A histidine on a helix of the target, a bacterial DUF4258 domain-containing protein, sits between a lysine and an arginine at one side of the site bound by a modelled 72-residue minibinder. All structures here, and every gain, loss or neutral effect, are computed rather than measured.

Target sequence: MDIKKLRIAVKKENIEWRKHVFQRMLERNIDRADVKTVIMEGEMIENYEDDKLFPSALFFKVVNIRPLHTVVAFDKKQNKAYIITAYEPNLEMFESDYKTRKKK

Starting binder sequence: MSAEELIRRFIEEQEEELRDMFEAAEEEGDSEKFFALPISTFFREFAKSQGIEPTYEDKKSAFNQVMEFLKQ

Here is the predicted structure of the unmutated complex.
Amino acid sequence: MDIKKLRIAVKKENIEWRKHVFQRMLERNIDRADVKTVIMEGEMIENYEDDKLFPSALFFKVVNIRPLHTVVAFDKKQNKAYIITAYEPNLEMFESDYKTRKKK
Amino acid sequence: MSAEELIRRFIEEQEEELRDMFEAAEEEGDSEKFFALPISTFFREFAKSQGIEPTYEDKKSAFNQVMEFLKQ
């Protein structure tokens, strides 16, 4: 993931917010500002360079005492970010740092 | 577990979510190729929950099978 170009695109509001992700954000009480904060200030904890259409990445940040994950795909040609999902990680899947996956 | 069984279980356990995403994508007029973005992410998360790191070919197969299932 080209994080510098991604963050420039997010700062310029070149973000695609899909209907389905918005529905889940409402259910999870996560707003657009939370998601932007996770991308702009958070840590890229997983990098998916081989995702089919566009490379994607998983970002983490604690925002207002809530641990948040955001998966974002980035179209470098159009400088456009696509928000794939946003959620609070659960400790069934992640260690207490919310960054390390538990082994199953 | 085989890739075939993993994909079958993914579709079975995530059917409602996959249909919601597909309906939303249709309402937005998305091309079918853009639907690959959420499917890759959701399948990877399911596979990792089962202790499996999916290959590129697994993700490609999952996308194709999801699309066949949703178009029935």

That histidine is His20, and the binder's first helix meets it and the nearby Arg18, Lys19 and Arg24 largely with acidic side chains. The second helix lays Phe34, Leu37 and Thr41 across a patch formed by target Leu53, Phe54, Val71, Tyr82 and Ile84. Binder Arg44 and, from the third helix, Lys59 face the target's acidic loop at Asp50 and Asp51. Each variant carries mutations in the binder and is compared with the incumbent, the best design so far.

The A25Y/Y56L variant improves predicted affinity for the target. Tyr25, in the first helix, grazes target Arg18, which alanine did not reach. Leu56, in the third, stays marginally in touch with target Asp50 but leaves Lys52. The backbone of binder Ser49 gains a hydrogen bond to target Lys104, while binder Glu28 loses its salt bridge to Arg18. These small shifts do not clearly explain the gain, and neither mutation is isolated. Both are carried forward.

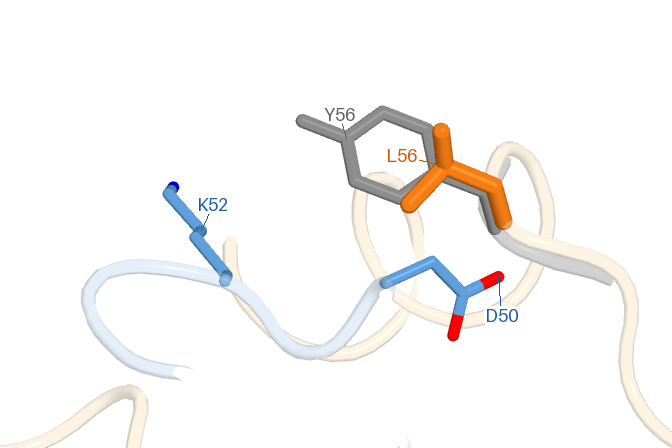
Y56L beside target Asp50 and Lys52, with the old side chain in gray, the new one in orange and target residues in blue. The close-ups each come from a single predicted structure, whose polar contacts are dashed; the text follows the consensus of the predictions, so the two can differ.

The modelled grip of the K48L variant neither tightens nor loosens appreciably. Lys48, in the second helix, lies against target Arg101 despite their shared positive charge. Leucine keeps the contact without the like charge, so any repulsion seems to cost little. The incumbent stays.

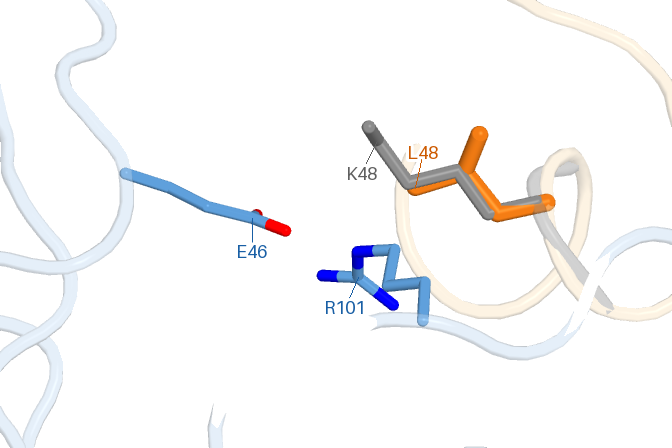
K48L with target Glu46 and Arg101.

Per the model, D20G/E45Y probably impairs recognition of the target severely, and no reliable binding mode emerges. In the incumbent, binder Asp20 forms a salt bridge with target Arg24, and Glu45 forms one with Arg101. Both carboxylates are removed, and glycine may also destabilize the first helix, but the contributions cannot be separated.

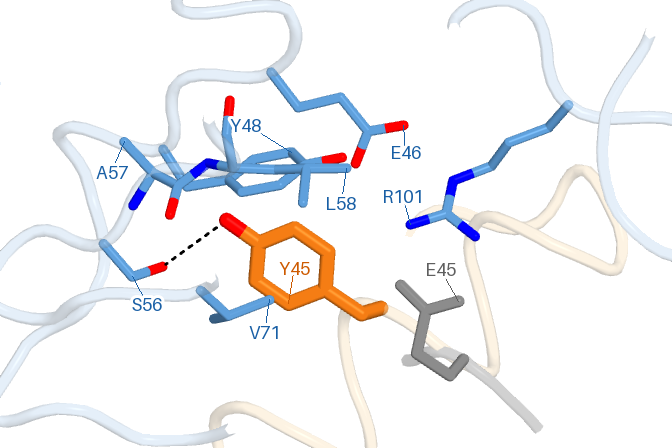
E45Y among target residues including Glu46, Tyr48 and Arg101.

After K48Y/Q50Y, the binder is predicted to bind much as before. The new tyrosine at 48 rests against target Arg101 as lysine did, while the one at 50 gives up glutamine's faint contact with target Lys104. Both second-helix positions appear tolerant, and the incumbent is kept.

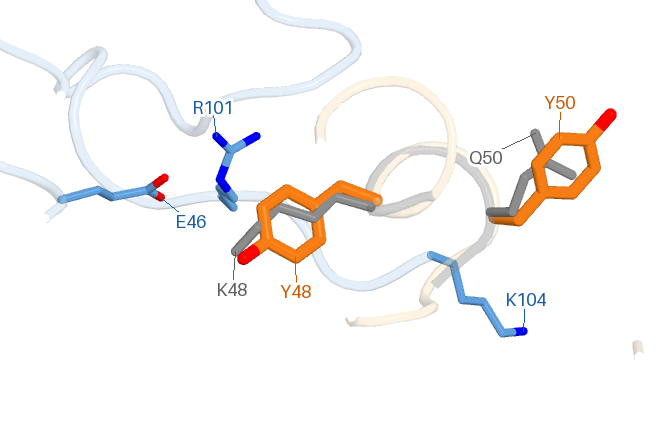
K48Y/Q50Y with target Glu46, Arg101 and Lys104.

T41R/R44K greatly weakens predicted affinity. Arg41 retains threonine's contacts with target Val71 and Ile84, reaches Tyr48 and pairs with Asp51. Lys44 loses arginine's contact with Tyr48 but pairs with both Asp50 and Asp51. Meanwhile, binder Phe34 parts from target Leu53 and Phe54, and binder Lys59 from Asp50. Crowding positive charge around the acidic loop may come at the expense of the neighbouring hydrophobic fit.

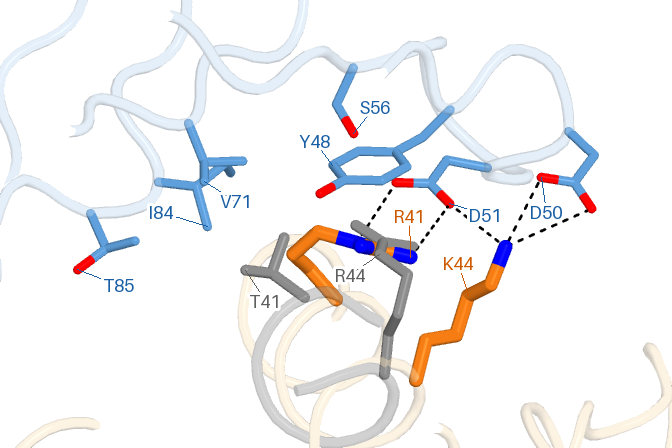
T41R/R44K with target Tyr48, Asp50, Asp51, Val71 and Ile84.

The computed grip of the E45L variant loosens. Binder Glu45 sits close to target Glu46, a like charge, but also pairs with Arg101. Leucine removes both interactions and only skims target Tyr48, Thr85, Tyr87 and Arg101. The salt bridge is apparently worth more than relief from the repulsion.

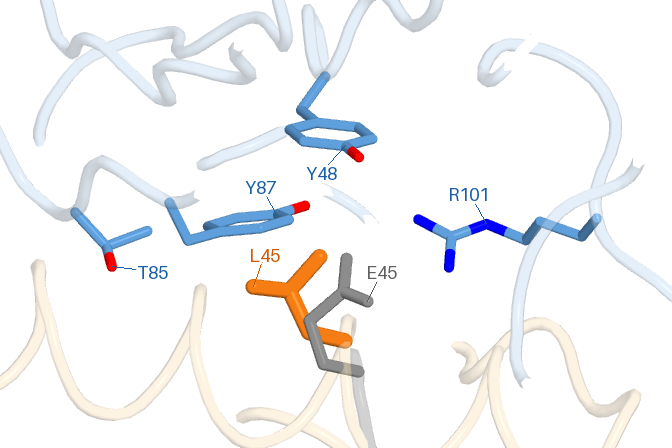
E45L with target Tyr48, Thr85, Tyr87 and Arg101.

In the model, F34M probably leaves recognition of the target intact. Phenylalanine touches target Leu53, Phe54 and Tyr82, whereas methionine holds only Tyr82. An aromatic ring therefore seems dispensable if a sizeable hydrophobic side chain takes its place. The incumbent retains Phe34.

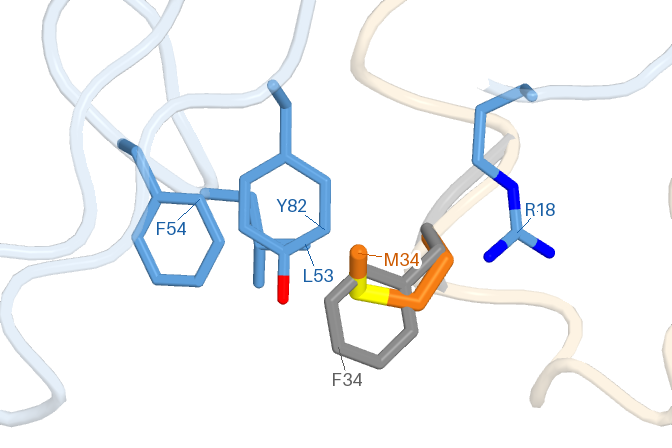
F34M with target Arg18, Leu53, Phe54 and Tyr82.

After E17Q/R44E, predicted binding is far looser, and the binder cannot be placed with confidence. Binder Glu17 had offered a hydrogen bond to target His20 and a salt bridge to Arg24, the latter impossible for neutral glutamine. Arg44 had rested on target Tyr48 and paired with Asp51, which glutamate would repel. Either change could account for the loss.

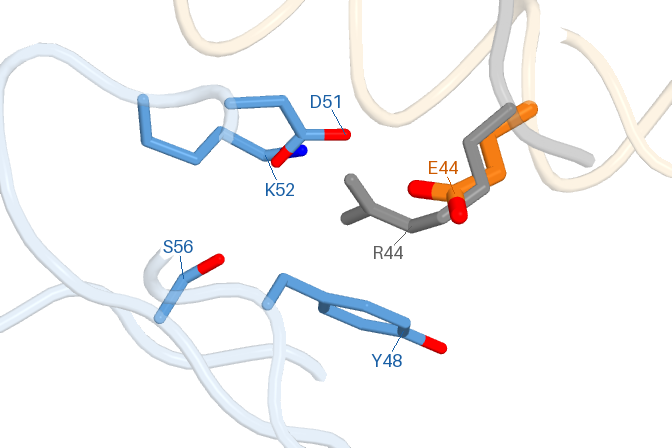
R44E with target Tyr48, Asp51, Lys52 and Ser56.

T41P lowers predicted affinity. Proline keeps the contact with target Ile84 but loses Val71, and binder Lys33 and Phe34 draw away from target Leu53 and Phe54, respectively. Lacking a backbone amide hydrogen, proline may distort the second helix where it crosses the hydrophobic patch.

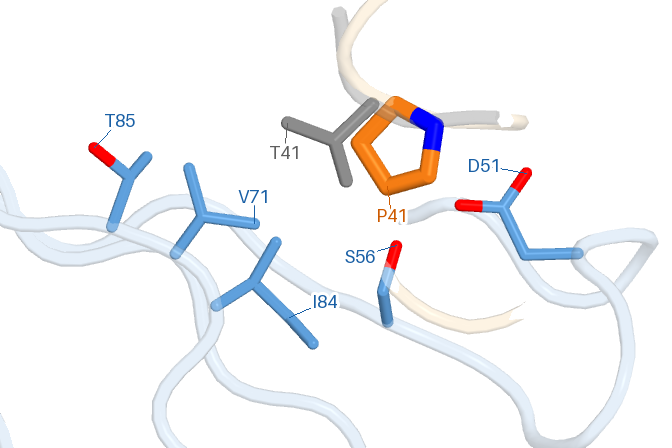
T41P with target residues including Val71, Ile84 and Thr85.

The modelled grip of the E17K variant slackens. Lysine makes no lasting contact in place of glutamate's bonds to target His20 and Arg24. Binder Asp20 also loses its salt bridge to Arg24, and binder Ala24 leaves target Lys19 and His20. This single mutation suggests that an acid at 17 helps seat the first helix against a basic surface.

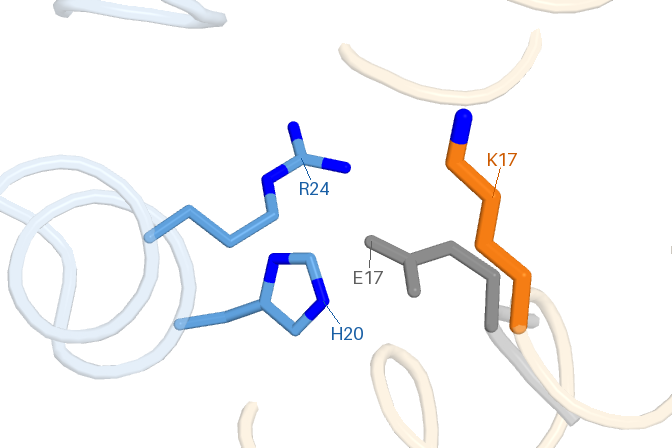
E17K with target His20 and Arg24.

According to the model, L37I/S49R probably impairs recognition. Ile37 keeps leucine's contacts with target Leu53, Phe54 and Ile84 but misses Ala73 and Tyr82, perhaps because it branches closer to the backbone. Arg49 still touches target Met93, but the backbone hydrogen bond to Lys104 is gone. Both second-helix positions give something up, so neither can be singled out.

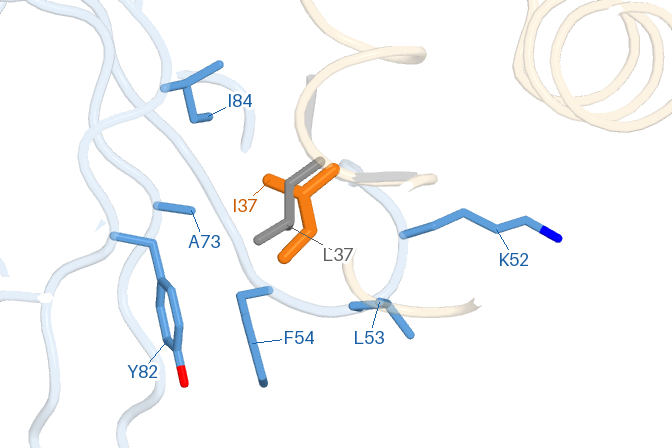
L37I with target Leu53, Phe54, Ala73, Tyr82 and Ile84.

After K48I/K59I, the binder is expected to bind much more loosely. Ile48 maintains the contact with target Arg101, but Ile59 offers nothing in place of lysine's salt bridges to target Asp50 and Asp51. Since position 48 accepts leucine and tyrosine, losing Lys59 is the likelier cause, although isoleucine at 48 is not tested alone.

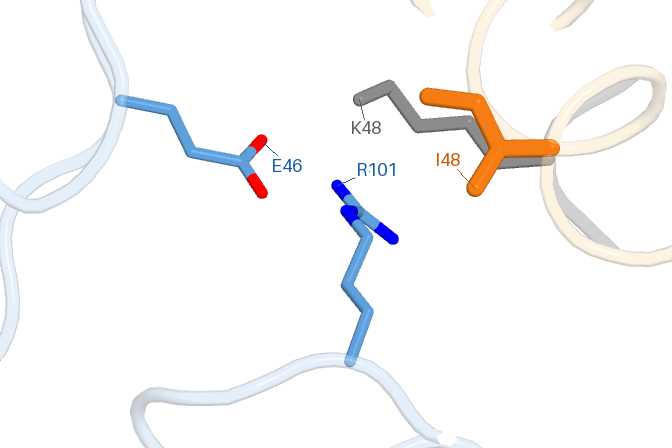
K48I with target Glu46 and Arg101.

A36V raises predicted affinity. Alanine at this second-helix position makes no stable contact, whereas valine reaches target Lys52, plausibly along the nonpolar part of its side chain. Contacts around target Arg18 also rearrange: binder Tyr25 and Phe34 settle against it, and Glu28 replaces Asp30 as its salt-bridge partner. The mutation is carried forward into the new incumbent.

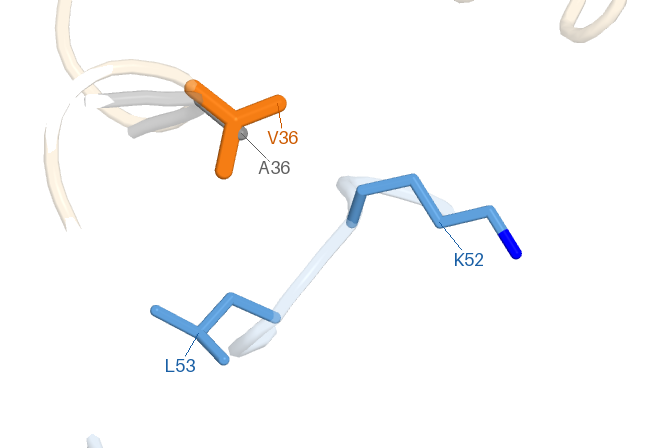
A36V with target Lys52 and Leu53.

The computed grip of the P38S/K48L variant loosens sharply. Serine, like proline, only brushes target Ile84, and Leu48 again lies against Arg101. Elsewhere, binder Tyr25 and Glu28 lose interactions with target Arg18, and Phe34 leaves Leu53. Because K48L was neutral in the previous incumbent, P38S is the likelier cause. Its direct contacts do not explain the drop, but the rigid proline may set the local shape of the backbone.

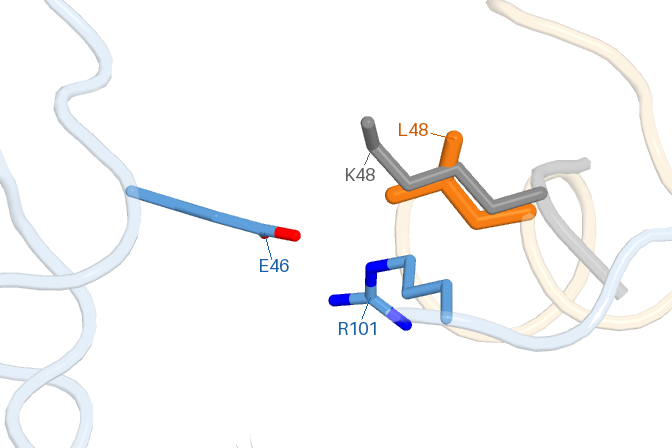
K48L, in the P38S/K48L variant, with target Glu46 and Arg101.

Per the model, F34S/V36I probably impairs recognition severely. Small, polar Ser34 abandons target Arg18, Leu53 and Tyr82, and Ile36 fails to keep valine's contact with Lys52. Together with the tolerance for methionine, this fits a need for hydrophobic bulk at 34, though a poor fit at 36 may contribute.

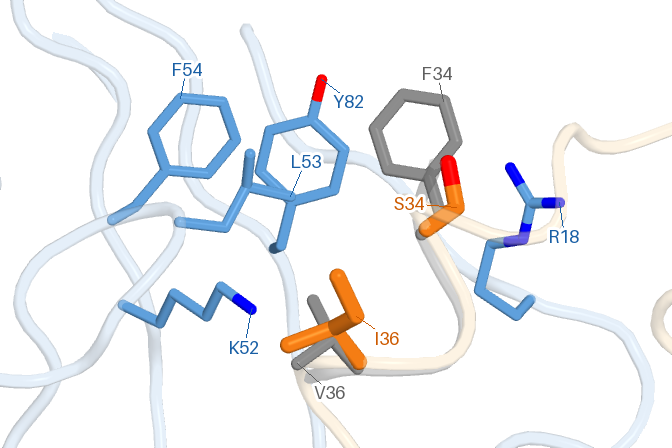
F34S/V36I with target Arg18, Lys52, Leu53, Phe54 and Tyr82.

After E17P/T41P, predicted binding is far looser, and the binder adopts a different pose. Pro17 meets target Tyr87 instead of His20 and Arg24, while Pro41 meets Tyr48 and Leu53 instead of Val71 and Ile84. A proline in each of the main contacting helices probably disrupts the geometry on which the original fit depends.

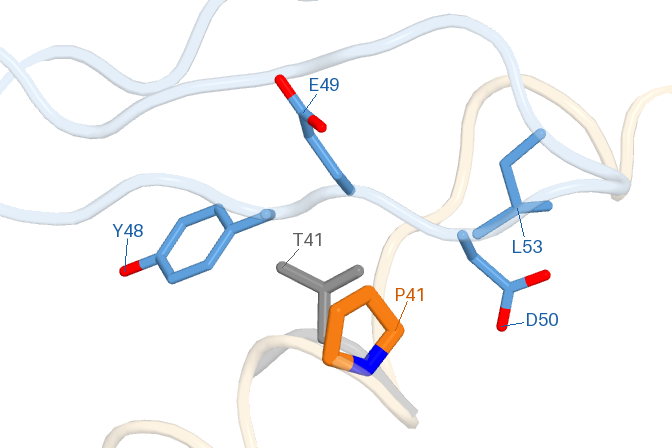
T41P with target Tyr48, Glu49, Asp50 and Leu53, with the old binder laid onto the new pose.

The best design overall is A25Y/A36V/Y56L, which has a confidently modelled interface and is predicted to bind better than the start.

Final binder sequence: MSAEELIRRFIEEQEEELRDMFEAYEEEGDSEKFFVLPISTFFREFAKSQGIEPTLEDKKSAFNQVMEFLKQ

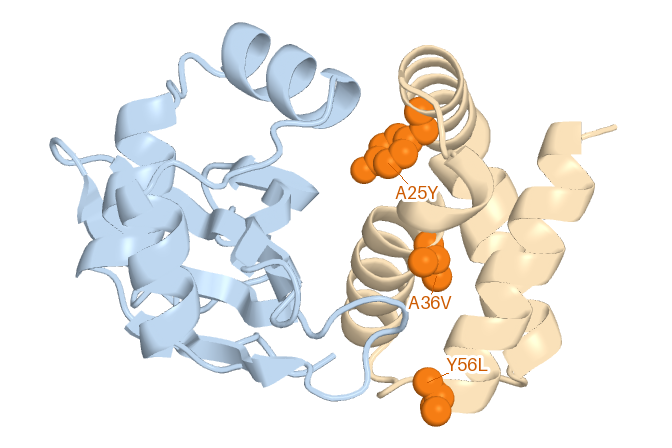
The final complex, with the target in pale blue, the binder in pale orange and the side chains that differ from the start as orange spheres.

The predictions favor a binder with a hydrophobic centre flanked by matched charges. In the centre, that means a bulky nonpolar residue at 34, Leu37 and a compact Thr41 over the target's Leu53, Tyr82 and Ile84 patch, with Val36 extending the contact to Lys52. At the flanks, Glu17 serves target His20 and Arg24, and Glu45 serves Arg101. Arg44 and Lys59 complement target Asp50 and Asp51, and the acids at 20, 27 and 28 complement Arg24, Lys19 and Arg18, though none of these is tested alone. Tyr25 and Leu56 are favored as a pair, Pro38 appears worth keeping, and positions 48 and 50 allow some variety. The predictions disfavor removing or reversing the paired charges, putting a small polar residue at 34, introducing proline at 17 or 41, and adding salt bridges at the cost of the hydrophobic contacts.